# Swapping side chains on a minibinder for Sjogren's syndrome scleroderma autoantigen 1

The target is Sjogren's syndrome scleroderma autoantigen 1 from the TACK group.

Target sequence: MAEVKKMAEALKAGATMLAEPCPNCSSPLFRFKSGEVRCVSCEAVAKAAGEGELDELGSALQSLERKATRLLSEASKRLEASGSDVDATLALAERCLSILEKVRSIRRVPSKGAQ

Starting binder: SNLSEEEKEEIKAYVELARNFLKFFKETGSEIYKNHFRKLAEENPDAFEKSEELKELLKEFEEAQ

The predicted pose of the binder on its target:
Amino acid sequence: MAEVKKMAEALKAGATMLAEPCPNCSSPLFRFKSGEVRCVSCEAVAKAAGEGELDELGSALQSLERKATRLLSEASKRLEASGSDVDATLALAERCLSILEKVRSIRRVPSKGAQ
Amino acid sequence: SNLSEEEKEEIKAYVELARNFLKFFKETGSEIYKNHFRKLAEENPDAFEKSEELKELLKEFEEAQ
Repeated sequence: MAEVKKMAEALKAGATMLAEPCPNCSSPLFRFKSGEVRCVSCEAVAKAAGEGELDELGSALQSLERKATRLLSEASKRLEASGSDVDATLALAERCLSILEKVRSIRRVPSKGAQ
Repeated sequence: SNLSEEEKEEIKAYVELARNFLKFFKETGSEIYKNHFRKLAEENPDAFEKSEELKELLKEFEEAQ
């Protein structure tokens, strides 16, 4: 999980890439002018994790995915039960699956025709 | 659209990265640096299309395998 952009920034700052890879992530290590050796890829991951907050769209999609998954599971259980309204239950399941497909498509940053 | 000075500097940095990845791959034989070079090329096809230096480095990379 190398962060090529961060490596480029290190080179622009005058750091030297070393042949030794980071033991944690296998990205190349950089020696900075201060003499310090750092893994800029691990630092970028730690920095992103430290920011900690999802954007509003990401949060909404995550919540919707969780709820749709729960409803789909409930629909599946109802289909196994005697006396359930099969047509309504299958309609609910189909709508849940459609929602989940759309959420996953949005997360992949899809455009029409993109592979 | 026209390449900005920022885009030109980015390409220069990518050239230096690619050169180092290839150098270390040749020196060590390590799949780690081979994979880094391949990832750089796959993630930045536009840069490799626009830079003759990156095209030359890609050719060297392919010959070194």

All structures and binding effects here are predictions from modelled interfaces, not measurements.

## Trial 1: Glu9Tyr + Glu10Asp

Q: What comes of swapping two neighbouring glutamates in the binder's first helix?

A: Predicted binding is essentially unchanged. Both glutamates only graze target Lys12, whereas Tyr9 rests against it and Asp10 forms a salt bridge with it. The closer contacts bring no clear gain, so the starting design remains the template.

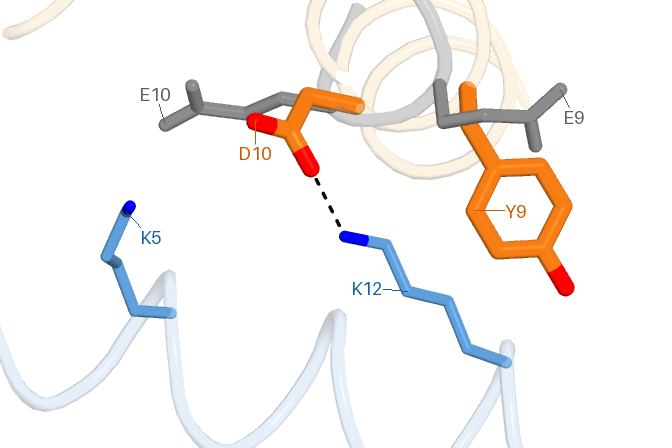
Glu9Tyr + Glu10Asp near target Lys5 and Lys12, with old side chains gray, new ones orange and target residues blue. The close-ups each come from a single predicted structure, whose polar contacts are dashed; a bond that most other predictions lack is treated as absent in the text.

## Trial 2: Lys39Met + Glu42Arg

Q: How do two swaps at charged positions in the second helix fare?

A: They are predicted to boost binding. Lys39 has no lasting contact, but Met39 lies against target Glu3 and Val4. Binder His36 also gains a hydrogen bond to target Glu3 and contact with target Met7. Position 42 stays off the interface, making methionine's greasy chain the likelier contributor, though neither swap is tried alone. This becomes the template.

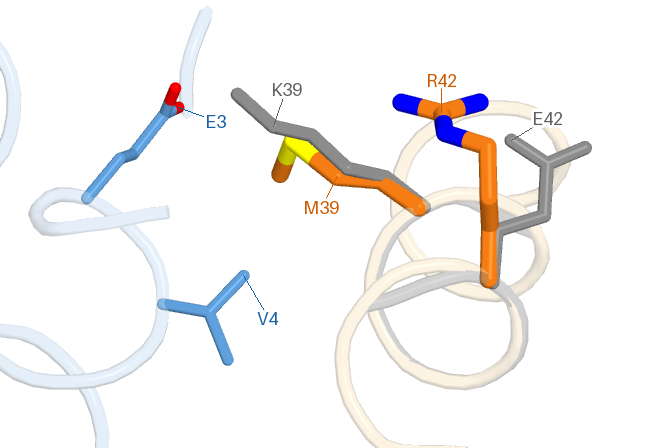
Lys39Met + Glu42Arg near target Glu3 and Val4, with the old binder overlaid on the new pose.

## Trial 3: Glu10Asn + Phe21Gln

Q: What happens with two amides in the first helix?

A: The calculation strongly disfavors them and finds no reliable binding pose. Glu10 only brushes target Lys5 and Lys12, but Phe21 sits against target Met7 and Met17. A polar amide probably suits those methionines poorly. The template stays.

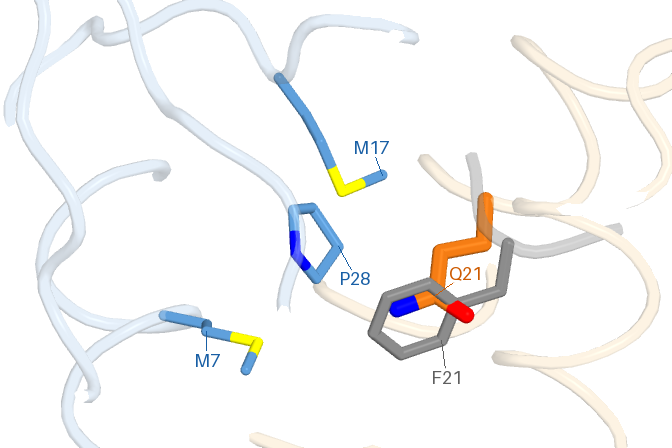
Phe21Gln beside target Met7, Met17 and Pro28.

## Trial 4: Glu10Asp + Phe21Leu + Tyr33Phe + His36Tyr

Q: What if three ring positions change, along with an acid?

A: The set is predicted to improve binding. Asp10 again pairs with target Lys12, and Leu21 keeps target Met17 while releasing Met7. Phe33 gives up tyrosine's hydrogen bond to the backbone of target Ala19, but adds Met17 to its contacts with Ala19 and Pro28. Tyr36 lies across target Glu3, Met7, Ser27 and Pro28, trading histidine's hydrogen bond to Glu3 for packing. Binder Ile32 loses target Pro21.

Nonpolar fit may matter more here than those hydrogen bonds, though no single swap can be credited. All four enter the template.

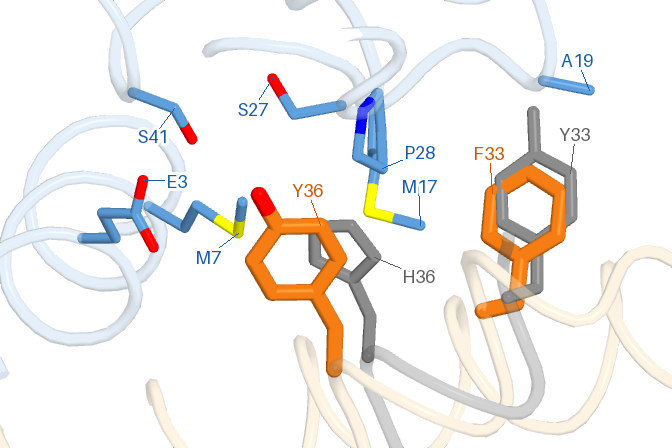
His36Tyr + Tyr33Phe among target Glu3, Met7, Met17, Ala19, Ser27 and Pro28.

## Trial 5: Asp10Val + Leu21Lys + Phe24Val + Glu43Ser

Q: How does the binder respond to four swaps at contact positions?

A: Predicted binding is sharply diminished, and no dependable pose emerges. The swaps remove the acid paired with target Lys12, put a charge where Leu21 meets target Met17, and shrink the ring covering target Met17, Leu18 and Ala19. Glu43, which hydrogen-bonds to the backbone of target Met1, also goes. Any of these could contribute, and none is kept.

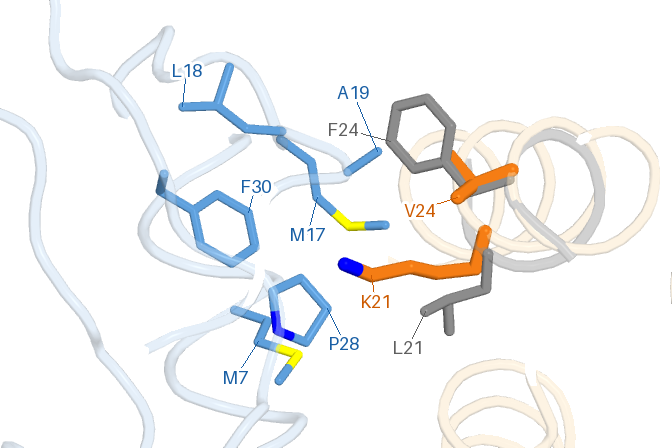
Phe24Val + Leu21Lys overlaid on the template's pose, near target Met7, Met17, Leu18 and Ala19.

## Trial 6: Tyr14Phe + Leu17Lys

Q: What follows from removing a hydroxyl and adding a charge in the first helix?

A: The pair is predicted to impair binding severely, leaving no credible pose. Tyr14 touches target Ala8, which phenylalanine could plausibly do too. Leu17 nestles among target Val4, Met7 and Leu11, so a charge in that oily patch is the stronger suspect. The template stands.

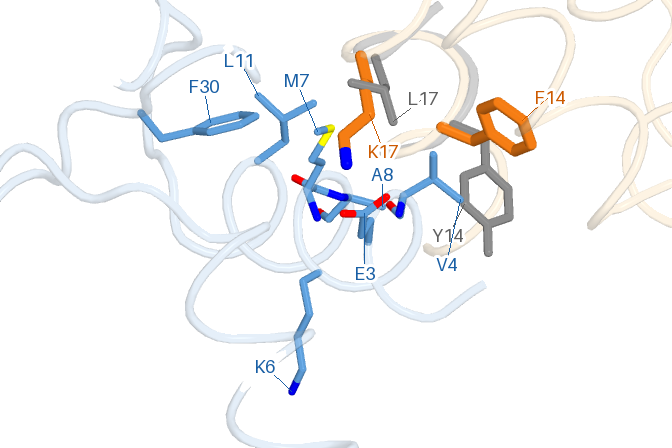
Leu17Lys + Tyr14Phe overlaid on the template's pose, near target Val4, Met7, Ala8 and Leu11.

## Trial 7: Glu16Met + Lys23Arg + Lys26Arg + Arg38Ile

Q: What does swapping four charged residues do?

A: The calculation is about indifferent. Met16 leans on target Leu11 just as glutamate does, and the other three positions make no regular target contact before or after. The template is unchanged.

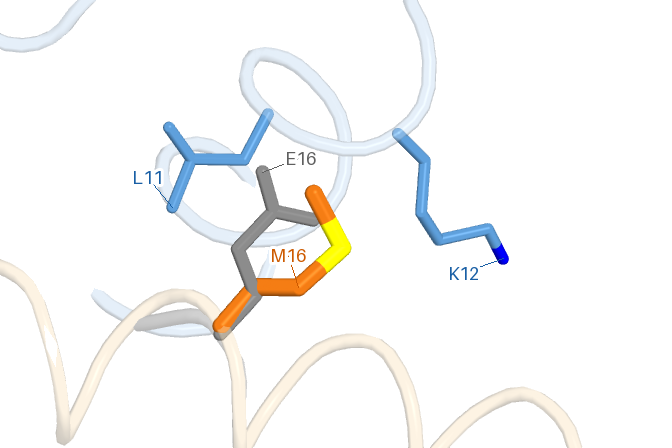
Glu16Met near target Leu11 and Lys12, with the old binder overlaid on the new pose.

## Trial 8: Glu16Asp + Phe33Tyr + Tyr36Ser + Met39Ala

Q: How do three smaller side chains and a restored tyrosine fare?

A: They are predicted to diminish binding. Asp16 still reaches target Leu11, and Tyr33 regains its bond to the backbone of target Ala19 but loses Met17. Ser36 only skims the target surface that tyrosine covers, and Ala39 scarcely reaches target Val4. Lost packing probably outweighs the recovered hydrogen bond, and the template stays.

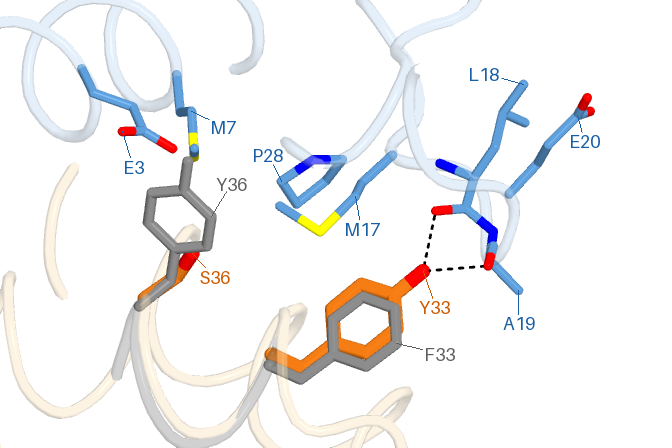
Phe33Tyr + Tyr36Ser among target Glu3, Met7, Met17, Ala19 and Pro28.

## Trial 9: Glu9Gln + Glu16Lys + Phe24Trp + Ile32Phe

Q: What happens with two larger side chains and two fewer acids?

A: This variant is heavily disfavored by the calculation. Gln9 still just grazes target Lys12, while Lys16 nearly loses target Leu11. Trp24 keeps target Leu18 and Ala19 but drops Met17. Phe32 extends from target Ser26 to Ser27 and Pro28, which evidently does not compensate. Nothing carries forward.

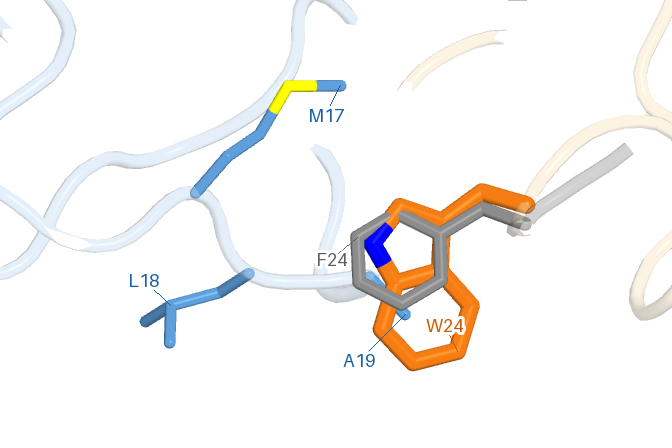
Phe24Trp beside target Met17, Leu18 and Ala19.

## Trial 10: Glu9Arg + Phe33Ser

Q: What is the effect of reversing one charge and removing one ring?

A: Binding is predicted to be impaired. Position 9 remains at the fringe of target Lys12, while Ser33 loses all of phenylalanine's contacts with target Met17, Ala19 and Pro28. The missing ring is the likelier cause, though arginine could also repel the lysine. The template holds.

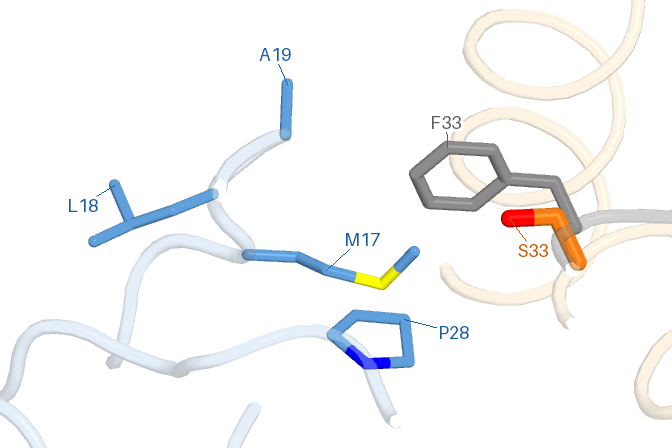
Phe33Ser near target Met17, Ala19 and Pro28.

## Trial 11: Ile32Met + Glu62Arg

Q: What do swaps in the second and fourth helices bring?

A: Predicted binding hardly moves. Ile32 touches target Ser26, and the longer Met32 also reaches Ser27 and Pro28. Position 62 stays off the interface. The wider contact earns no clear benefit, so the template stays.

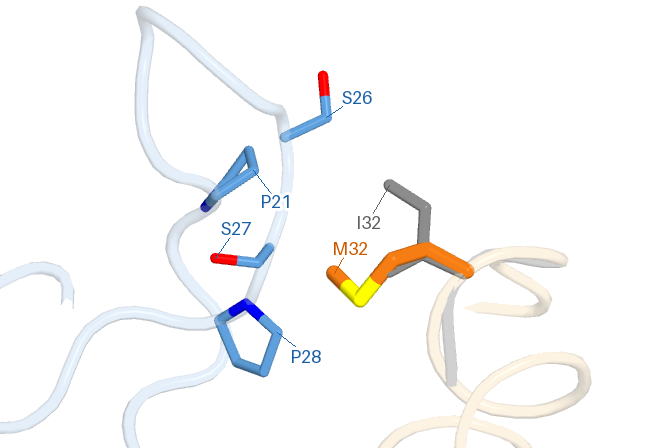
Ile32Met near target Pro21, Ser26, Ser27 and Pro28, with the old binder overlaid on the new pose.

## Trial 12: Glu16Asp + Phe24Lys

Q: How do a shorter acid and a new lysine affect the first helix?

A: They are predicted to diminish binding greatly. Asp16 loses target Leu11, and Lys24 merely brushes target Thr16 and Met17 instead of covering Met17 through Ala19. The binder shifts: its Asp10 switches from target Lys12 to Lys5, and its Ala13 leaves target Ala8 and Lys12. This suggests the ring helps hold the helix in place. Neither swap is kept.

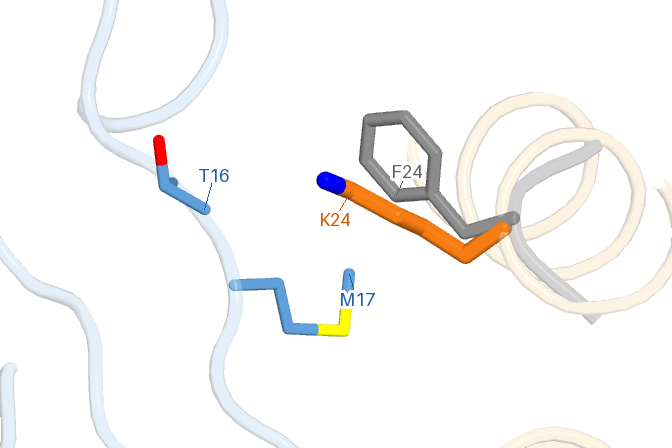
Phe24Lys near target Thr16 and Met17, with the old binder overlaid on the new pose.

## Trial 13: Leu17Met + Leu21Lys + Leu40Phe + Asn44Asp

Q: What if three leucines and a loop asparagine change together?

A: The calculation goes strongly against it, with no trustworthy pose. In the template, these leucines cover target Val4, Met7, Leu11 and Met17, while Asn44 grazes target Val4. Lysine at 21 again accompanies a large loss, but the other swaps may share the blame. The template remains.

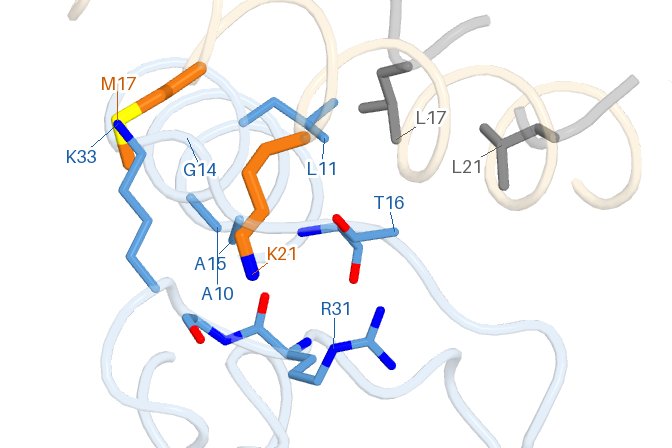
Leu17Met + Leu21Lys overlaid on the template's pose, with target Ala10, Leu11, Ala15 and Thr16 among the residues drawn.

## Trial 14: Phe24Trp + Ile32Gln + Phe33Tyr + Leu40Ile

Q: How do two enlarged rings fare alongside an amide and a leucine isomer?

A: The combination is predicted to impair binding. Trp24 keeps target Met17, Leu18 and Ala19 this time, Ile40 keeps target Val4, and Gln32 hydrogen-bonds to the backbone of target Ser26. However, Tyr33 loses target Met17 and only skims Ala19 and Pro28, while binder Tyr36 trades target Glu3 and Ser27 for Val4. Looser seating of these two tyrosines may explain the decline. The template stays.

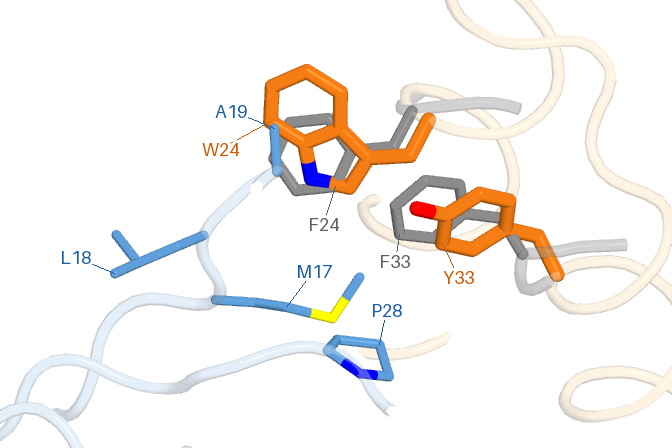
Phe24Trp + Phe33Tyr near target Met17, Leu18, Ala19 and Pro28.

## Trial 15: Glu5Pro + Ser30Met + Ile32Met + Asn44Val

Q: What comes of four nonpolar swaps, two of them in loops?

A: They are favored by the calculation. Unlike serine, Met30 reaches target Pro21, and Met32 moves from target Ser26 to Pro21, Ser27 and Pro28. Pro5 makes no steady contact, Val44 brushes target Lys5 instead of Val4, and binder Glu43 moves from target Met1 to Ala2 and Val4.

Met32 brought no clear gain in trial 11, where it missed target Pro21, so covering that proline is a plausible but unproven explanation. This becomes the template.

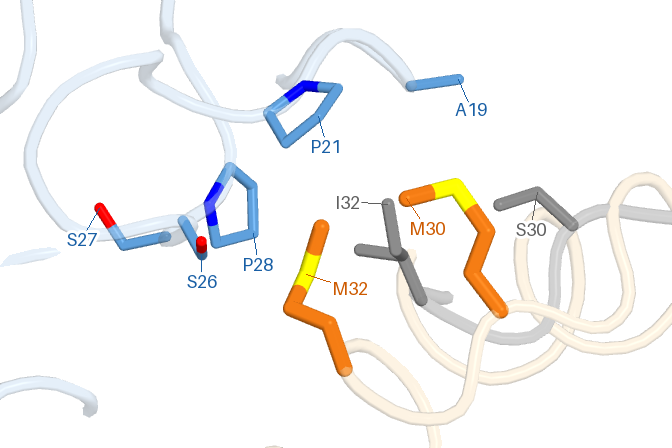
Ile32Met + Ser30Met near target Pro21, Ser26, Ser27 and Pro28.

## Trial 16: Asp10Tyr + Ala13His + Phe24Val + Met32Ile

Q: What happens when two positions grow and two become branched?

A: Predicted binding is badly impaired. Tyr10 forfeits the salt bridge to target Lys12, and His13 keeps that lysine but loses target Ala8. Val24 holds only target Ala19, Ile32 retreats to target Ser26, and binder Phe33 loses target Met17. Contacts thin out along both helices, and the template is retained.

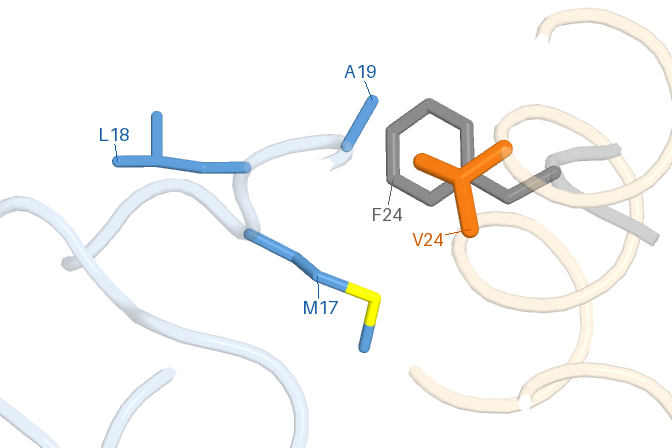
Phe24Val beside target Met17, Leu18 and Ala19.

## Trial 17: Glu16Ala + Leu17Tyr + Asn20Lys + Leu40Gln

Q: How does reshaping the middle of the first helix, plus position 40, play out?

A: It is predicted to diminish binding drastically, and no convincing pose is found. In the template, Glu16 touches target Leu11, Asn20 target Met17, and Leu40 target Val4. Tyrosine may be too bulky for Leu17's place among target Val4, Met7 and Leu11, and glutamine too polar at 40, but the effects cannot be separated. None is kept.

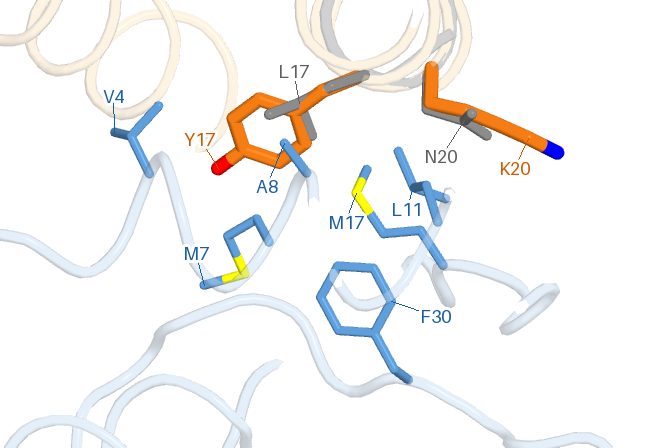
Leu17Tyr + Asn20Lys near target Val4, Met7, Leu11 and Met17.

## Trial 18: Leu21Thr + Met39His + Leu40Ile + Glu43Asn

Q: What follows from changing position 21 and three residues facing target Val4?

A: The calculation disfavors this by a wide margin. Thr21 hardly reaches target Met17. His39 touches target Val4 and Lys5, but Ile40 and Asn43 lose their contacts. The binder shifts: its Phe25 meets target Ala19 and Glu20, its Leu17 trades target Val4 for Met17, and its Met30 and Met32 leave target Pro21. Weaker nonpolar anchoring probably allows the slide. The template stays.

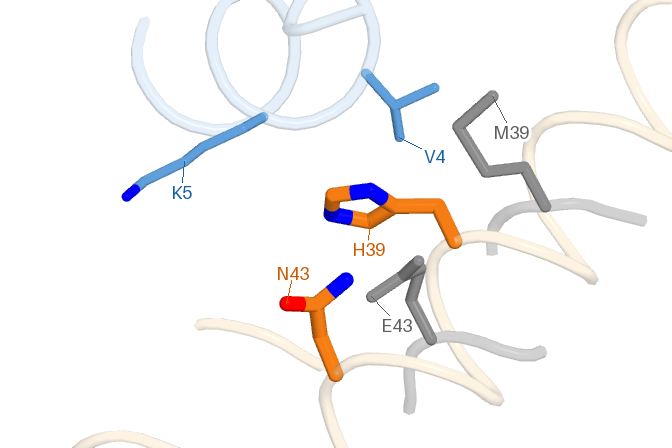
Met39His + Glu43Asn near target Val4 and Lys5, with the old binder overlaid on the new pose.

## The resulting design

The best design is the template from trial 15, which carries the swaps of trials 2, 4 and 15. Its interface is modelled with confidence, and it is predicted to bind far better than the starting design.

Final binder: SNLSPEEKEDIKAYVELARNLLKFFKETGMEMFKNYFRMLAREVPDAFEKSEELKELLKEFEEAQ

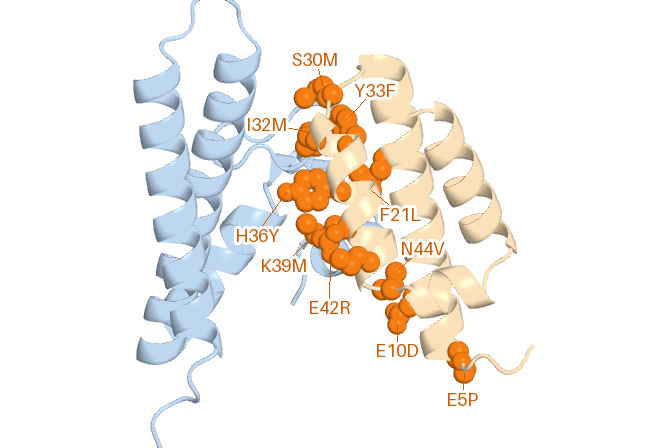
The whole final complex, with the target pale blue, the binder pale orange and side chains that differ from the start as orange spheres.

## What this target wants

The predictions favor a largely nonpolar face across two binder helices, though grouped swaps leave individual preferences inferred.

On the first helix, they favor Leu17 against target Val4, Met7 and Leu11, a sizeable hydrophobe such as Leu21 against target Met17, and Phe24 over target Met17, Leu18 and Ala19. At the edge, Asp10 pairs with target Lys12, although that bridge shows no clear benefit when first tried, and a small Ala13 fits against target Ala8.

On the second helix, they favor rings at 33 and 36 around target Pro28, with phenylalanine at 33 also reaching target Met17 and tyrosine at 36 reaching target Glu3 and Met7. Met39, Leu40 and Glu43 surround target Val4, while flexible methionines at 32 and loop position 30 cover target Pro21.

The calculations argue against lysine at 17, 21 or 24, polar residues at 21, valine or tryptophan at 24, and serine in place of the rings at 33 or 36. Added hydrogen bonds do not appear to repay lost packing here.